Designing a minibinder against a YgiT-type zinc finger protein

The starting design is a 63-residue minibinder with two helices, a long loop and a short strand, set against a YgiT-type zinc finger protein from Paenibacillaceae.

Target sequence: MRKHCHCGQMMNLGFRVVIFEGIYEINRVPIYECEDCSYYEVLPEVKTDLTDMLAKLKRERAEERIDFTERNELADLIFGIYRQWNRMETSSFEALLERQCEERINLLLDLFGCAKNLGDTAWMDDISQRLAQLSKFIKNRQLS

Starting binder sequence: MNAAAILVATLEALMSGDPLSKKERKSALNKFMEAVEELEEEEEEEEIGDLTNENENVKIVEQ

In silico complex, binder last:
Amino acid sequence: MRKHCHCGQMMNLGFRVVIFEGIYEINRVPIYECEDCSYYEVLPEVKTDLTDMLAKLKRERAEERIDFTERNELADLIFGIYRQWNRMETSSFEALLERQCEERINLLLDLFGCAKNLGDTAWMDDISQRLAQLSKFIKNRQLS
Amino acid sequence: MNAAAILVATLEALMSGDPLSKKERKSALNKFMEAVEELEEEEEEEEIGDLTNENENVKIVEQ
């Protein structure tokens, strides 16, 4: 997974720690990194989710050390592919991510039905938020 | 009603019947995505800034 840098070179996917305001340490954040000009940016696909999380942590004075893959479904999927990528021989990263995203959405919808049947509103809320995290990636795709 | 409650209510309404067909899942997800986008427009927050190493409030470091 790659993106053009403003310097004209390519940026590669990596995972880094984001430290915000010297206080909030967010681990396993997916980042585009330009090795040529040392520019880093958080993946656009999760940027809004991360900014919303940081604003909430700051407002509520909540925990200061977080694993982003535990809080964001898309980041979790990307990390799972990334850590095994050098062993994959036949699929593009983007194609595999799209397939896994569709599978995760279908699973979350099935789990939402279960949570509803149990009357577990906290679980329903959690599933709903996880689905929202994936929705930004799928807005230009159709589930077949 | 708060954002989380609206999203849960949207999913409950969309999944209140028999198991969804493939086409119905697509329609439900599209309606859910519209609800997500509408809520984000209402709850925009501008304090954080860009999440790049050019933002003085952000450091990006190796694990």

The binder's helices rest on a helical face of the target that includes I105, L109, F112, M124 and L131. Its loop runs past target F20, T51 and Y40, and its strand makes backbone hydrogen bonds with target V17 and I19. All structures here are predicted, and each effect comes from comparing computed interfaces, with nothing measured.

Each design changes binder residues in the baseline, meaning the best design so far.

1. The first design is I48->Y/N53->M/Q63->Y. In the baseline, I48 sits among target F20, T51, L54 and A55, N53 hydrogen-bonds to the backbone of target S38 and Y40, and Q63 touches target V17. Predicted binding is weaker. The variant cannot be placed reliably, so its contacts are unknown. Crowding at 48 or lost hydrogen bonds at 53 could contribute.

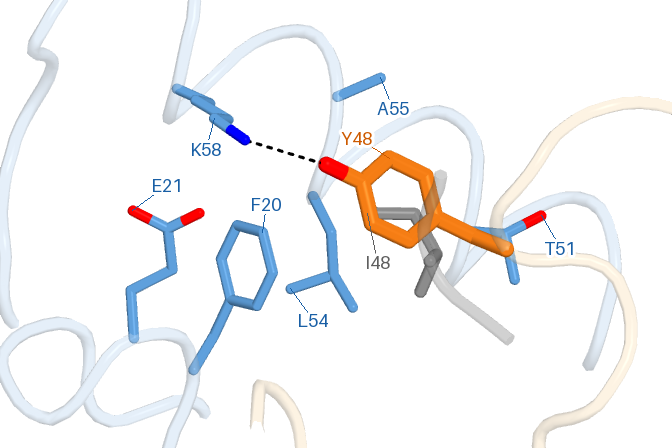
Binder I48->Y near target F20, T51, L54 and A55, with the old side chain gray, the new one orange and target residues blue. The close-ups each come from a single predicted structure, whose polar contacts are dashed; the text goes by what most predictions agree on, which may be fewer bonds.

2. N57->R changes a loop residue that lies against target F20 and E21 and shares a backbone hydrogen bond with the latter. The design outperforms in silico and becomes the baseline. Arginine keeps those contacts and adds a salt bridge to target E21, which probably outweighs the cost of approaching the positive target K58.

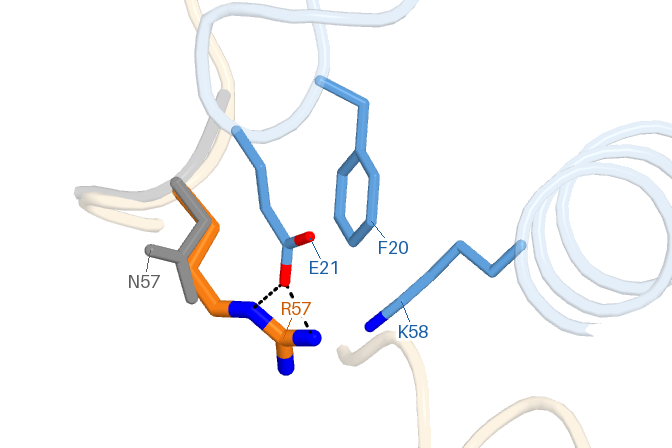
Binder N57->R beside target F20, E21 and K58.

3. In A4->N/I48->Q, the alanine only grazes target D125 and Q129, while the isoleucine occupies the patch around target F20. Predicted binding is much weaker, and no dependable pose emerges. A polar amide plausibly suits that largely nonpolar patch poorly, although the change at 4 may share the blame.

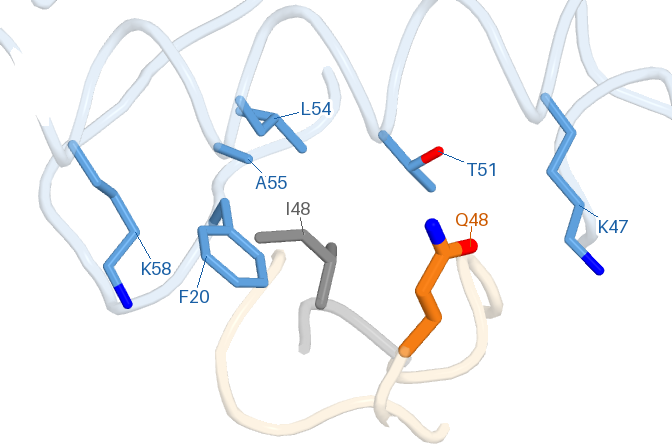
Binder I48->Q, laid onto the earlier design's pose, near target F20, T51, L54 and A55.

4. Next comes L29->F/E43->Q. L29, in the second helix, touches target I105 and L143, and E43 in the loop has no lasting partner. The calculation favors the pair, and both are carried forward. F29 spans target I105, L131, S135 and I138, while Q43 stays free. Fuller coverage of this hydrophobic surface by the ring is the likely reason, though neither change is tested alone.

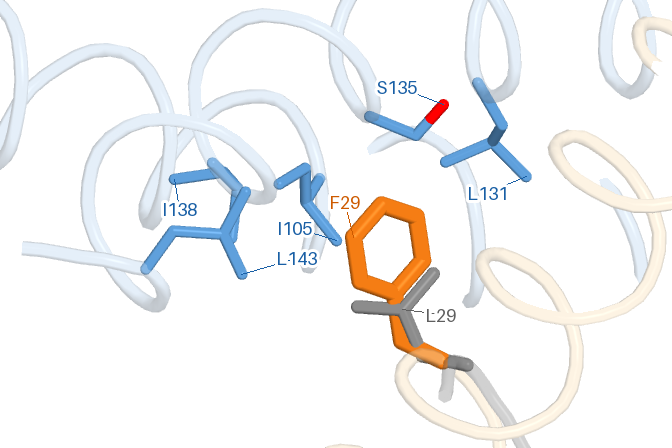
Binder L29->F among target I105, L131, S135, I138 and L143.

5. V8->A/R57->Y replaces a first-helix valine resting on target M124 and D125, and the arginine paired with target E21. This is predicted to diminish binding. A8 no longer reaches target M124, and Y57 loses both the salt bridge and the backbone hydrogen bond. Contacts also shift along the first helix, so either site could be responsible.

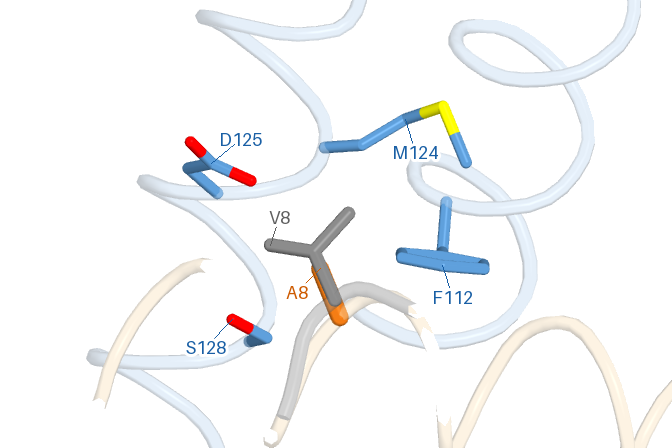
Binder V8->A near target F112, M124, D125 and S128.

6. V61->L lengthens a strand residue that meets target V17 through both packing and a backbone hydrogen bond. The design underperforms in silico. Leucine keeps these contacts and reaches target I19, but binder V58 loses its packing against target F20. The larger side chain may shift the strand, so that an added contact brings no net gain.

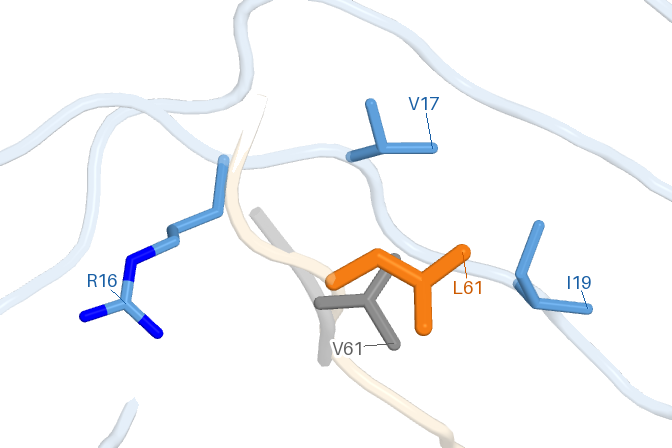
Binder V61->L beside target R16, V17 and I19.

7. L11->H/F29->Y alters both helices. L11 lies against target F112, S128 and L131, and F29 covers the patch between target I105 and I138. The calculation strongly disfavors it. H11 moves to target L109 and bonds to its backbone, Y29 retains only target I105, and binder V8 and E12 lose contacts too. Polar groups are costly to bury, which may explain why the helices sit differently.

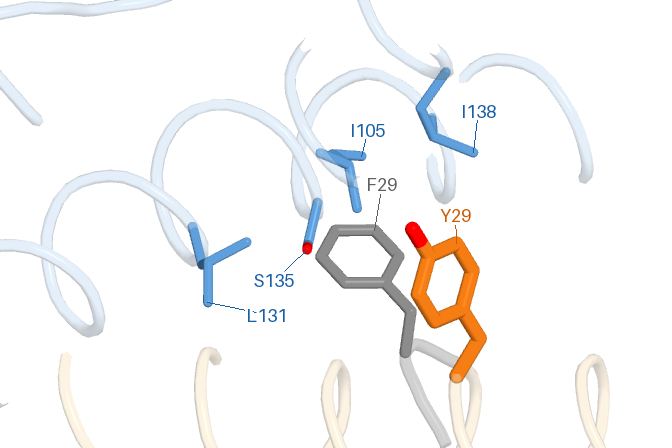
Binder F29->Y among target I105, L131, S135 and I138.

8. E45->R/E62->P replaces two glutamates: E45 has no stable contact, and E62 now just brushes target R16 and V17. Predicted binding is stronger, and this becomes the baseline. R45 lies along target T48 and forms a salt bridge with target D52. P62 remains peripheral, but binder Q63 gains a hydrogen bond to the backbone of target V17. Charge pairing and a stiffer tail may both help.

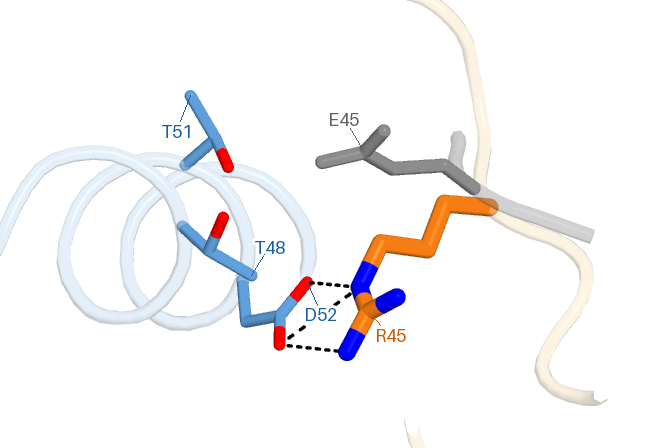
Binder E45->R near target T48, T51 and D52.

9. In A4->E/K59->Q, A4 skims target D125, and K59 makes a backbone hydrogen bond with target I19. The design underperforms by a wide margin in silico. Q59 keeps that bond, E4 hardly engages the target, and binder E44 even gains a salt bridge to target R59. The contacts do not explain the drop.

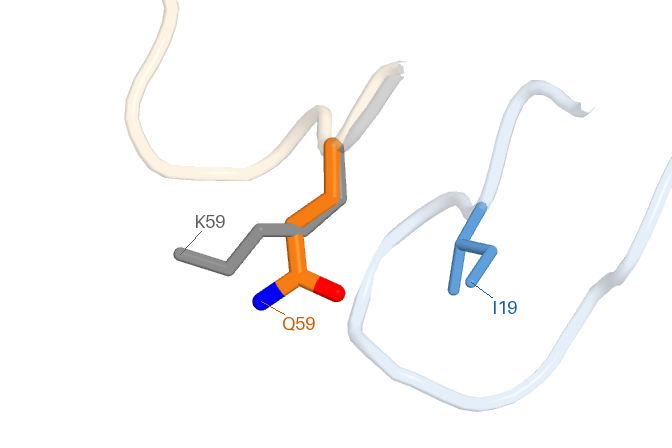
Binder K59->Q beside target I19.

10. G17->A/E37->A/V58->T changes a loop glycine with no regular partner, a helix glutamate paired with target K139, and a strand valine in faint contact with target V18, I19 and F20. Predicted binding is weaker. A17 stays free and T58 settles against target F20, but the salt bridge at 37 disappears. That loss may matter, as may replacing a flexible glycine.

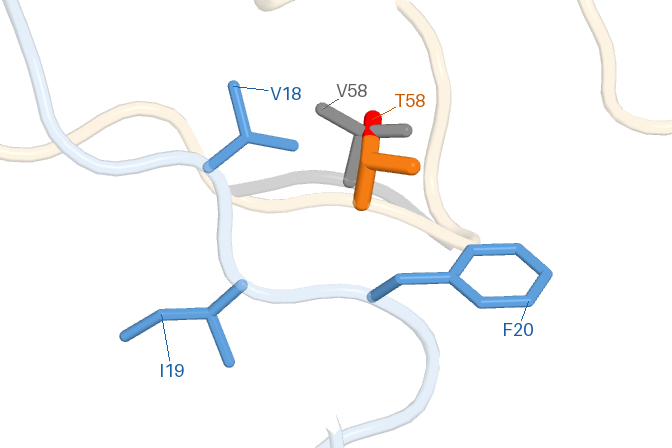
Binder V58->T near target V18, I19 and F20.

11. K59->Q/V61->L changes the strand residues whose backbones pair with target I19 and V17. The combination is disfavored by the calculation. Both pairings survive and L61 again reaches target I19, but binder Q63 loses its hydrogen bonds to target V17 and R28. A disturbed tail is one possible cause.

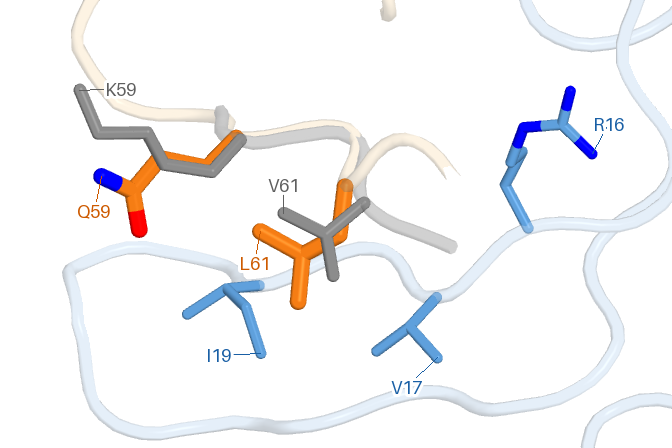
Binder V61->L and K59->Q alongside target R16, V17 and I19.

12. R57->V/P62->Y replaces the arginine bonded to target E21 and the proline at the edge of target R16 and V17. It is predicted to diminish binding greatly. Y62 gains a hydrogen bond to target E33, but V57 keeps only target F20, and binder N53 loses its hydrogen bonds to target Y40. The new tail contact apparently cannot make up for a loosened loop.

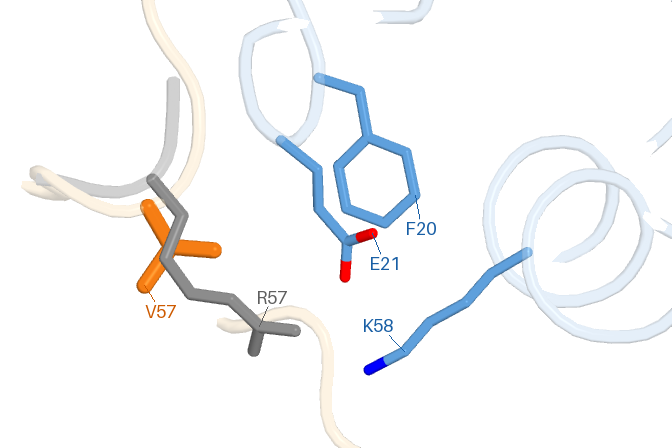
Binder R57->V beside target F20, E21 and K58.

13. R45->E/D50->E concerns two salt bridges, from R45 to target D52 and from D50 to target K47. Predicted binding is weaker. E50 preserves its bridge, whereas E45 has no lasting contact. The charge reversal near an acidic target residue is the likelier cause, though it is not isolated.

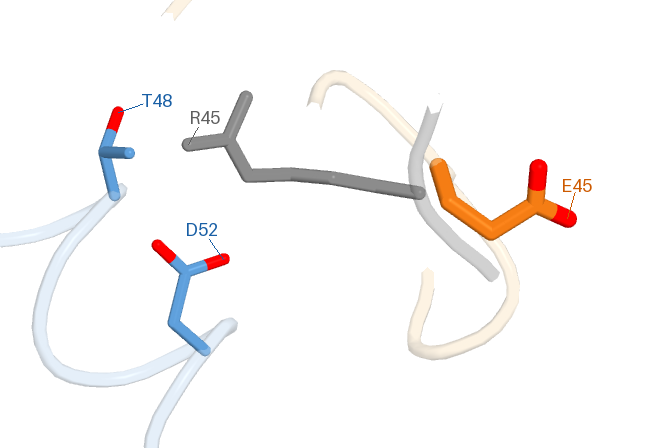
Binder R45->E near target T48 and D52.

14. In E12->I/R45->S/V61->I, E12 rests on target F112 and M124, R45 pairs with target D52, and V61 lies on target V17. The design underperforms in silico. I12 keeps the same partners and I61 adds target I19, but S45 loses its hold and binder E37 parts from target K139. The lost salt bridges may outweigh any extra packing.

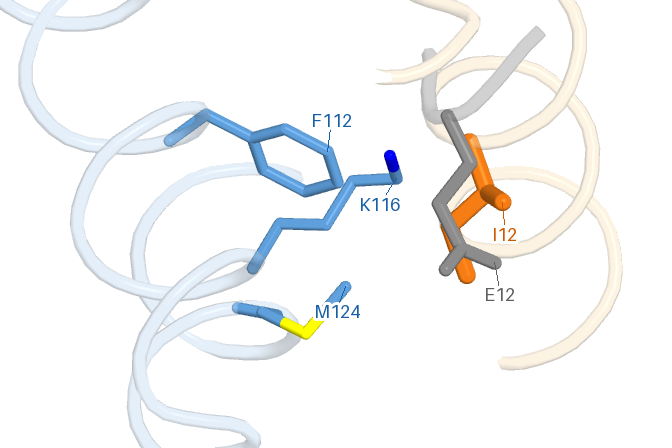
Binder E12->I near target F112, K116 and M124.

15. A4->E/M33->A/E56->P changes the alanine grazing target D125, a methionine lying across target S135, I138 and K139, and an unengaged loop glutamate. It is predicted to boost binding, and all three changes enter the baseline. The new residues make little or no contact, and binder E40 gains packing on target K136 while several other contacts vanish. Proline may steady the loop, but the contacts offer no clear explanation.

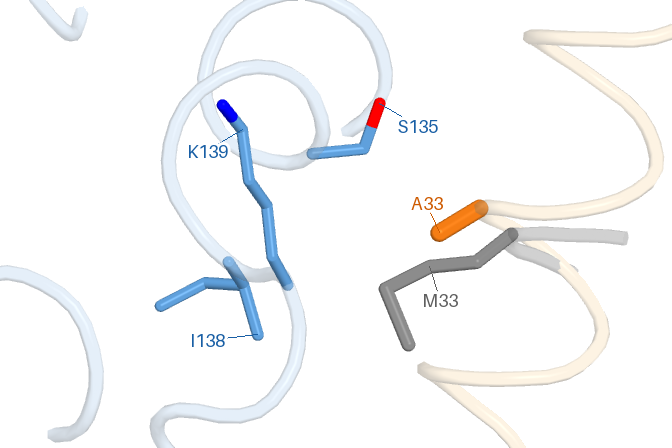
Binder M33->A near target S135, I138 and K139.

16. S16->A/V61->L changes a loop serine with no consistent partner and the valine on target V17. Predicted binding is essentially unchanged, so the baseline stays. A16 remains free, while L61 keeps its backbone bond and moves its packing from target V17 to I19. This looks like an even trade, and the contrast with design 6 suggests that leucine's cost depends on the surrounding sequence.

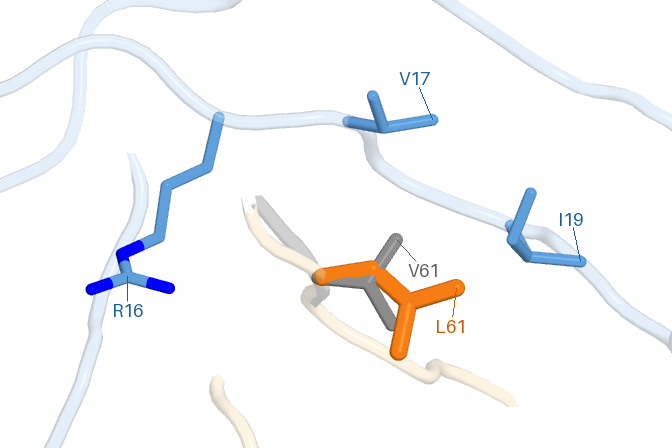
Binder V61->L next to target R16, V17 and I19.

The best design is design 15, which carries A4->E/L29->F/M33->A/E43->Q/E45->R/E56->P/N57->R/E62->P. Its predicted binding is much stronger than that of the start, and its interface is modelled with confidence.

Final binder sequence: MNAEAILVATLEALMSGDPLSKKERKSAFNKFAEAVEELEEEQEREEIGDLTNENPRVKIVPQ

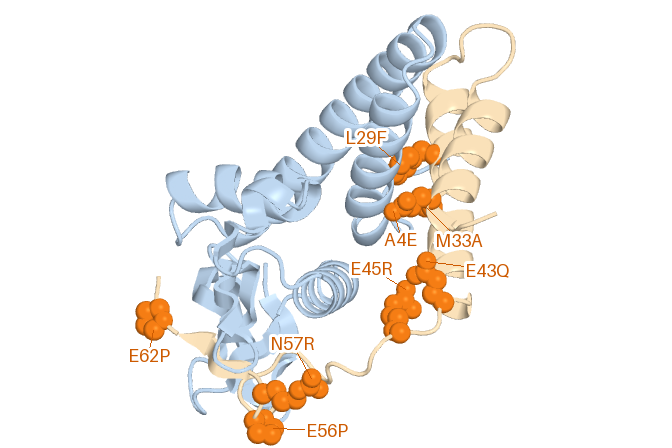
The final complex, with the target pale blue, the binder pale orange and side chains that differ from the start as orange spheres.

On the target's helical face, the predictions favor nonpolar binder side chains: V8 and L11 around target F112, and F29 and F32 around target L131. Designs that shrink position 8 or add polar groups at 11 and 29 fare worse, while position 33 tolerates alanine. Binder R25 and E40 add salt bridges to target D110 and K136, although neither is varied.

Along the loop, the predictions favor arginine at 57 and 45, facing target E21 and D52. Only the benefit of R57 is shown by a single change. The best design also keeps nonpolar I48 and L51 near target T51, an acid at 50 for target K47, and N53 bonded to the target backbone. Every design that replaces I48 or either arginine is disfavored, always in company with other changes.

At the strand, the predictions favor retaining K59 and V61, whose backbones pair with target I19 and V17. Glutamine at 59 appears only in disfavored designs, and no design with a larger side chain at 61 improves on its baseline, so both are best avoided.